# Reshaping a nanobody's interface with HypA

The target is the hydrogenase maturation factor HypA from Thermoanaerobaculaceae: MHETSIALEILKTSETVLAQHGGSRILRVKVAVGELSAVEPELLRYAWEAVTVGGPAEGSRLEVDFLPARQFCPTCGPVARAPGAWVPLCLSCGAPLLVEGGNELDLVQVEFEVDGEKP

The starting binder was this nanobody: EVQLAESGGGLVEPGGSLRLSCAASGRNVRIDEMGWGRQAPGKQRELVATISYGGSTDYVDSVKGRFTISRDNAKNTVYLQMNSLKPEDTAVYYCNALWDSGRGEALESWGQGTQVTVSS

The nanobody's CDR3 and adjoining framework lay along a target strand, forming backbone hydrogen bonds with HypA's Val108, Val110, Phe112 and, in the following loop, Val114. Nanobody side chains also reached Val17 and His21 on a neighboring target helix. Numbering is sequential along each chain.

All structures and binding effects here were predicted by computation, and none was measured. Each candidate was made from, and compared with, the best design so far, called the incumbent. Mutated positions are always the nanobody's.

## 1. Positions 33, 106 and 109

The first candidate put methionine in place of Glu33 in CDR1, and isoleucine in place of Ala106 and glutamine in place of Ser109 in CDR3. Glu33 had grazed the target's His21, Ala106 had packed and paired backbones with its Phe112, and Ser109 had hydrogen-bonded to its Gln109.

The result was a large predicted loss. No reliable binding arrangement emerged, and no single mutation could be blamed.

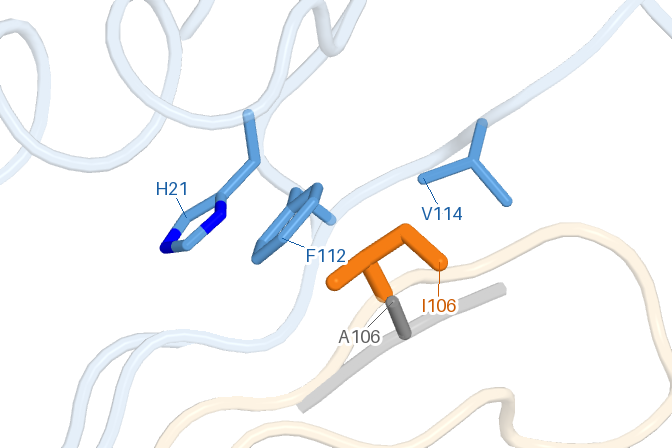
Isoleucine (orange) in place of Ala106 (gray), overlaid on the earlier pose, with target His21, Phe112 and Val114 (blue). Here and below, any dashes link polar atoms that lie close in one sampled model; a bond that most other predictions lack is treated as absent in the text.

## 2. Positions 105, 106 and 108

Tyrosine went in place of Glu105, threonine in place of Ala106 and arginine in place of Glu108. On HypA, Glu105 had touched Leu27 near the like-charged Glu111, and Ala106 had met Phe112. Glu108 had packed against Val17 and His21, hydrogen-bonded to His21 and paired backbones with Val110.

This candidate scored far below the incumbent and could not be placed with confidence. Altering two backbone-pairing residues at once may have unsettled the strand.

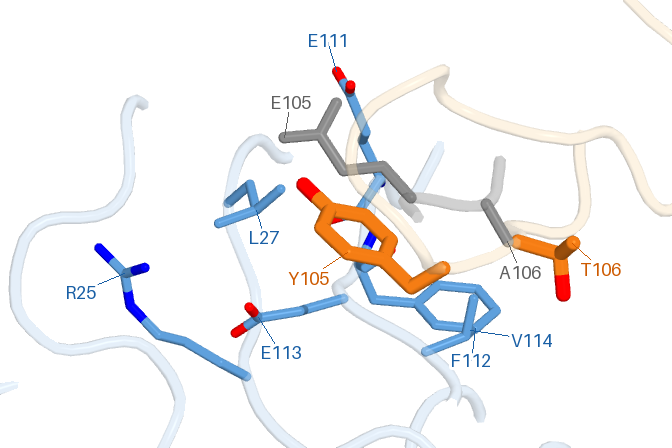
Threonine in place of Ala106 and tyrosine in place of Glu105, overlaid on the earlier pose near target Leu27, Glu111 and Phe112.

## 3. Positions 98, 104 and 107

Next came isoleucine in place of Leu98, arginine in place of Gly104 and phenylalanine in place of Leu107, all in CDR3. Their respective target partners had been His21 and Phe112, the backbone of Val114, and Gln109 and Glu111.

The predicted effect was about neutral, so the starting design stayed. Arg104 and Phe107 preserved the old contacts, while Ile98 lost the target's Phe112. Opposing effects could have canceled.

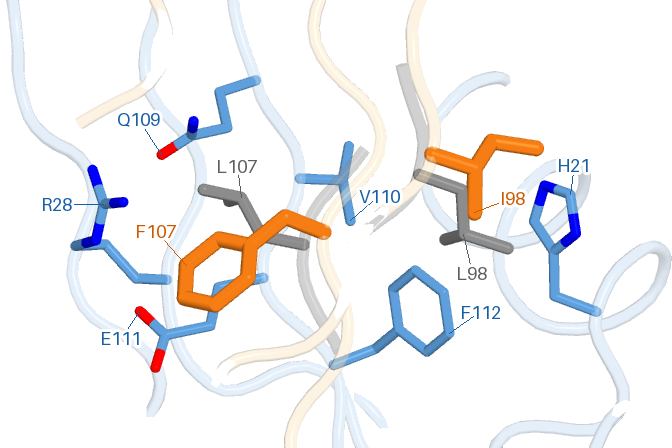
Phenylalanine in place of Leu107 and isoleucine in place of Leu98, with target His21, Gln109, Glu111 and Phe112.

## 4. Position 104

Arginine in place of Gly104 was then tried alone. The glycine had offered only a backbone hydrogen bond to HypA's Val114.

A predicted gain made this the incumbent. Arg104 kept that bond and packed against the target's Glu117. A positive side chain probably suited this acidic loop, even though the nanobody's Arg27 now lay near the target's like-charged Arg28. By inference, the other two mutations of candidate 3 had together masked the benefit.

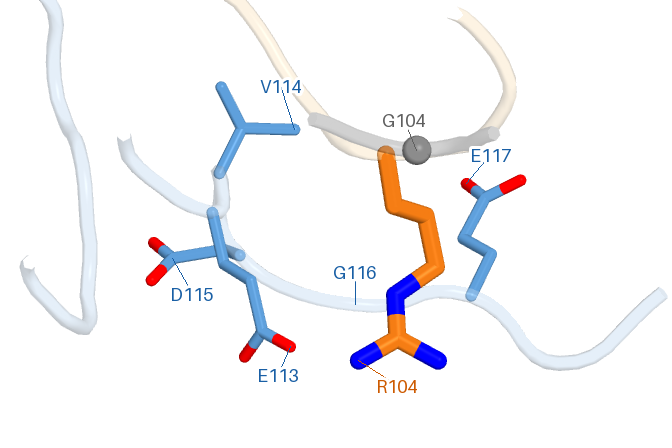
Arginine in place of Gly104, beside target Glu113 through Glu117.

## 5. Position 108

This candidate carried phenylalanine in place of Glu108, which had touched the target's Val17 and hydrogen-bonded to its His21 and to the backbone of its Val110.

It scored above the incumbent and replaced it. Phe108 retained the backbone bond and packed against both Val17 and His21 of the target helix. An aromatic ring likely suited this largely nonpolar patch better than a carboxylate, which is costly to shield from water.

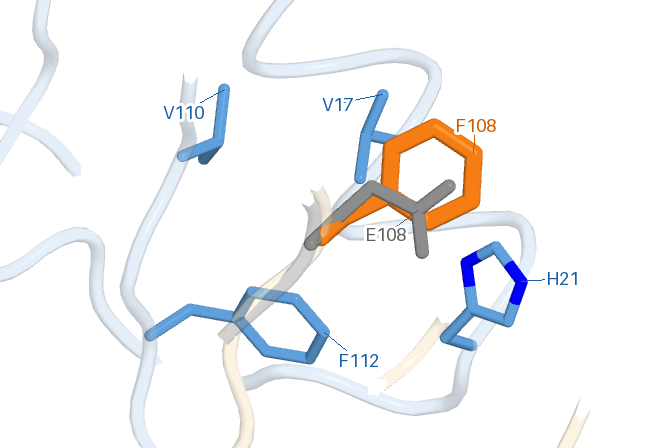
Phenylalanine in place of Glu108, with target Val17, His21, Val110 and Phe112.

## 6. Position 109

Aspartate was put in place of Ser109, which by then only brushed HypA's Val108 and Gln109.

The mutation was computed to be unfavorable and was dropped. Asp109 packed against and hydrogen-bonded to the target's Gln109, and framework Leu47 reached its Gln20. However, the nanobody's Asp100 lost a salt bridge to target Lys118, and Trp110 lost packing on target Val108. These distant losses may have outweighed the additions.

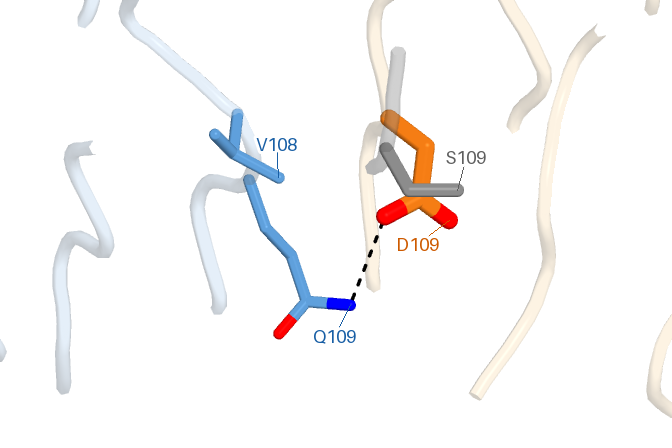
Aspartate in place of Ser109, with target Val108 and Gln109.

## 7. Position 103

Here lysine stood in place of Arg103, a CDR3 residue with no consistent contact with HypA.

The candidate scored level with the incumbent and was not kept. Lysine found no lasting partner either, and exchanging positive side chains away from the target presumably changed little.

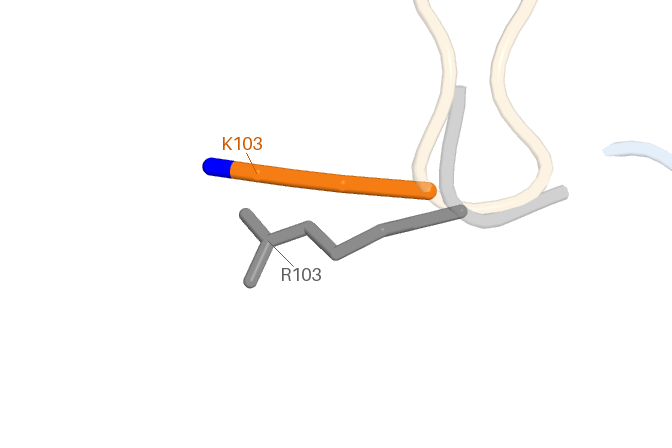
Lysine in place of Arg103, with no target residue near enough to be drawn.

## 8. Position 106

Threonine in place of Ala106 returned on its own. The alanine had packed against the target's Phe112 and bonded to its backbone.

A predicted loss followed, leaving the incumbent unchanged. Thr106 kept both contacts and added a hydrogen bond to target Lys118, so the contacts did not explain the result. Possibly a side chain branching right beside the backbone fitted poorly here, as isoleucine may have in candidate 1.

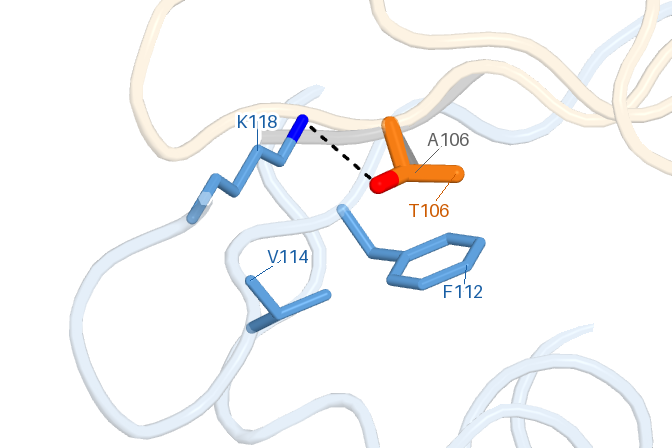
Threonine in place of Ala106, with target Phe112, Val114 and Lys118.

## 9. Positions 100, 107 and 109

Tryptophan in place of Asp100 was combined with threonine in place of Leu107 and aspartate in place of Ser109. On the target, Asp100 had formed a salt bridge with Lys118, Leu107 had rested on Gln109 and Glu111, and Ser109 had skimmed Val108 and Gln109.

No clear change was predicted, and the incumbent stayed. Trp100 spread across HypA's Val114, Glu117, Lys118 and Pro119, Thr107 lost its Glu111, and Asp109 bonded to its Gln109. Since Asp109 alone had been unfavorable, the other mutations may have compensated.

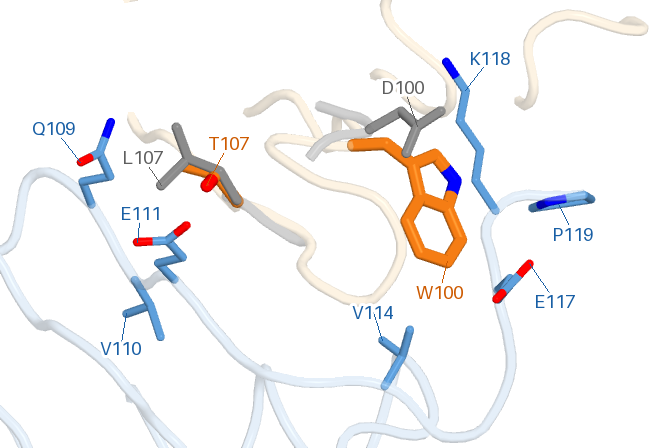
Threonine in place of Leu107 and tryptophan in place of Asp100, with target Gln109, Glu111, Val114 and Glu117 through Pro119.

## 10. Position 108

The next mutation was leucine in place of Phe108, whose ring had lain against the target's Val17 and His21.

It was computed to be strongly unfavorable and was discarded. Leu108 kept target Val17 and the backbone bond to Val110, but both it and the nanobody's Leu98 lost His21. Hydrophobicity alone was apparently insufficient: phenylalanine and the original glutamate had each engaged that histidine.

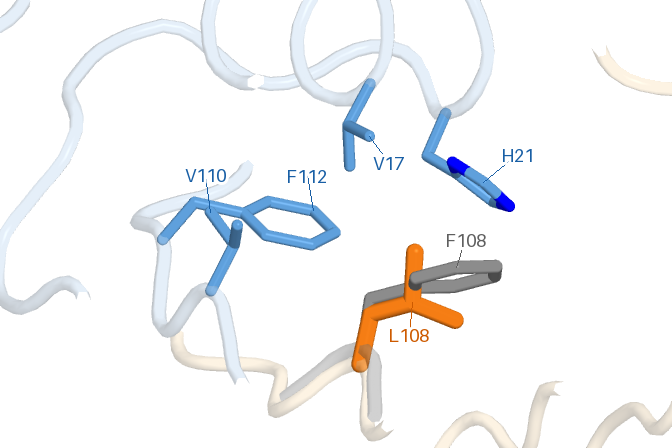
Leucine in place of Phe108, with target Val17, His21, Val110 and Phe112.

## 11. Positions 98, 104 and 106

This candidate had aspartate in place of Leu98, glycine in place of Arg104 and threonine in place of Ala106. Leu98 had touched HypA's His21 and Phe112, Arg104 its Val114 and Gly116, and Ala106 its Phe112.

The predicted loss was large, with no dependable model of the complex. Gly104 and Thr106 had each been the poorer option in single comparisons, and a charge beside the target's Phe112 plausibly added to the cost.

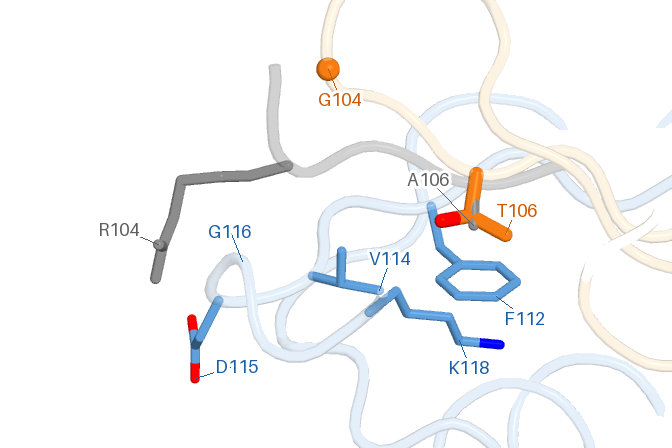
Threonine in place of Ala106 and glycine in place of Arg104, with target Phe112, Val114, Gly116 and Lys118.

## 12. Positions 104, 107 and 108

Glutamine went in place of Arg104, asparagine in place of Leu107 and leucine in place of Phe108. The old residues had met the target at Val114 and Gly116, at Gln109 and Glu111, and at Val17, His21 and Val110, respectively.

The candidate scored far below the incumbent, and its placement was uncertain. Leu108 had been strongly unfavorable alone and could have sufficed, so little was learned about the other two.

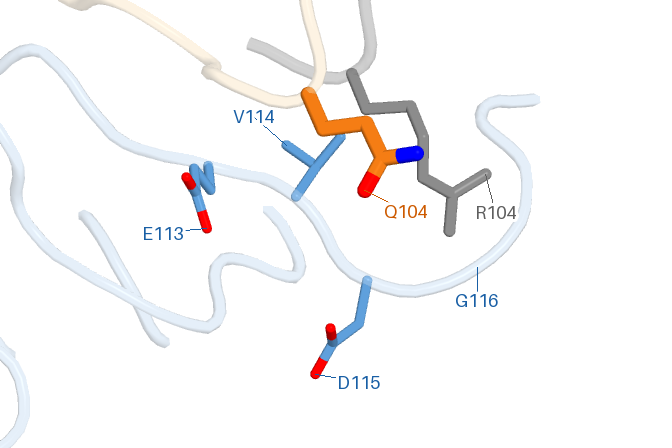
Glutamine in place of Arg104, overlaid on the earlier pose beside target Glu113 through Gly116.

## 13. Positions 100, 103 and 106

Tryptophan in place of Asp100 joined lysine in place of Arg103 and leucine in place of Ala106. Asp100 had paired with the target's Lys118 and Ala106 with its Phe112, while Arg103 had lacked a regular partner.

The combination was computed to be favorable and became the incumbent. Trp100 covered HypA's Val114, Glu117, Lys118 and Pro119. Lys103 touched its Glu117 and bonded to the backbone of its Lys118. Leu106, which branches farther out than threonine or isoleucine, kept target Phe112 and added Val114. Broader coverage of the loop probably helped, though no one mutation could be credited.

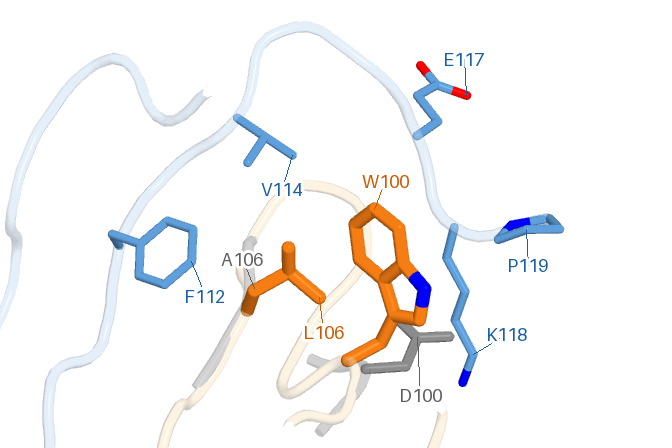
Leucine in place of Ala106 and tryptophan in place of Asp100, with target Phe112, Val114 and Glu117 through Pro119.

## 14. Positions 100, 101 and 108

Valine was tried in place of Trp100, with asparagine in place of Ser101 and tryptophan in place of Phe108. Trp100 had covered the target loop, Ser101 had hydrogen-bonded to target Glu111, and Phe108 had contacted target Val17, His21 and Val110.

A large predicted loss resulted, without a trustworthy pose. Valine may have been too small or tryptophan too bulky, but the three effects could not be separated.

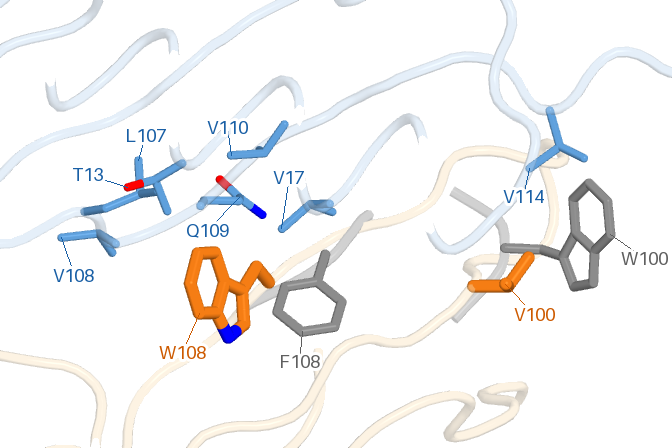
Tryptophan in place of Phe108 and valine in place of Trp100, with target Thr13, Val17, Val110 and Val114.

## 15. Position 98

Tyrosine was placed in place of Leu98, which had packed against HypA's His21 and Phe112.

This candidate scored below the incumbent and was set aside. Tyr98 kept only the histidine. The nanobody also lost Glu33's hydrogen bond to target His21, Gln44's contact with target Lys12 and Trp110's packing on target Val108. Leucine's shape seemed to matter, since isoleucine had also missed the target's Phe112.

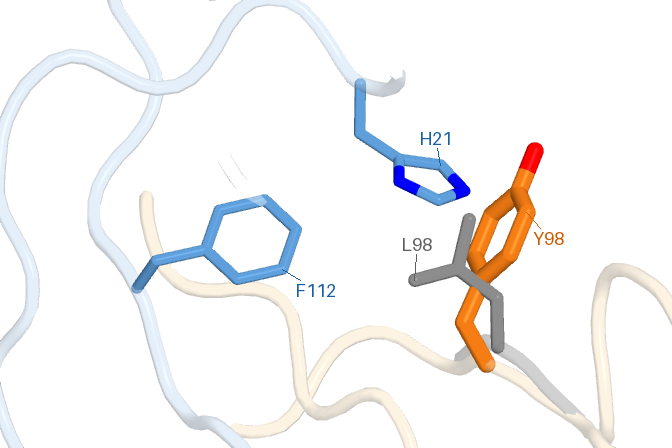
Tyrosine in place of Leu98, with target His21 and Phe112.

## 16. Position 100

Another candidate had tyrosine in place of Trp100, which had spanned the target's Val114, Glu117, Lys118 and Pro119.

The mutation was computed to be roughly neutral, and tryptophan stayed. Tyr100 touched only Lys118 and Pro119 of the target, suggesting that a smaller ring against those two was enough.

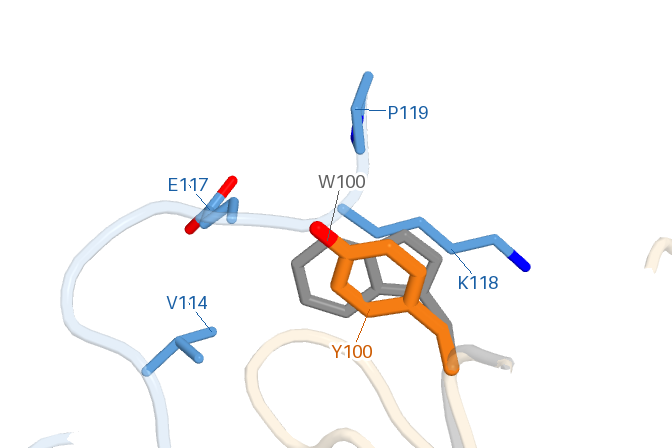
Tyrosine in place of Trp100, with target Val114, Glu117, Lys118 and Pro119.

## 17. Position 107

Valine was tested in place of Leu107, which had rested on HypA's Gln109 and Glu111.

It scored about even with the incumbent and was not adopted. Val107 kept both contacts, although the nanobody's Leu106 lost target Val114 and Ser109 shifted its hydrogen bond to the backbone of target Val108. This polar face of the strand seemed tolerant of side-chain size.

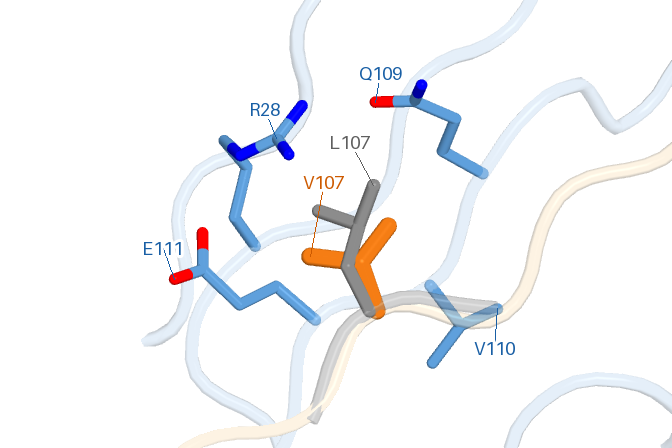
Valine in place of Leu107, with target Arg28, Gln109, Val110 and Glu111.

## The resulting design

Candidate 13 was best overall, with a confidently modeled interface and a large predicted gain over the start. It carried Trp100, Lys103, Arg104, Leu106 and Phe108.

Its sequence was: EVQLAESGGGLVEPGGSLRLSCAASGRNVRIDEMGWGRQAPGKQRELVATISYGGSTDYVDSVKGRFTISRDNAKNTVYLQMNSLKPEDTAVYYCNALWWSGKRELLFSWGQGTQVTVSS

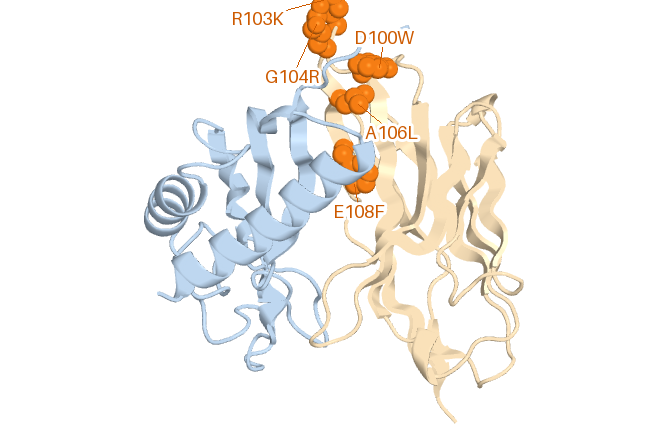
The final complex, with HypA pale blue, the nanobody pale orange and the side chains that differ from the start as orange spheres.

## What HypA wants from a binder

The predictions favored preserving the backbone pairing from nanobody positions 104, 106, 108 and 110 to target Val114, Phe112, Val110 and Val108. Toward the target helix, they favored phenylalanine at 108 against Val17 and His21, and leucine at 98 bridging His21 and Phe112. Framework Trp110, never varied, packed broadly on helix and strand.

At the target loop, they favored arginine at 104, which ended in a salt bridge with Glu117. Tryptophan at 100, lysine at 103 and leucine at 106 were favorable as a set, with tyrosine comparable at 100. Position 107 accepted leucine or valine.

They argued against leucine at 108, tyrosine at 98, threonine at 106 and aspartate at 109. The last two added hydrogen bonds yet brought predicted losses, so an extra polar contact was no assurance of improvement.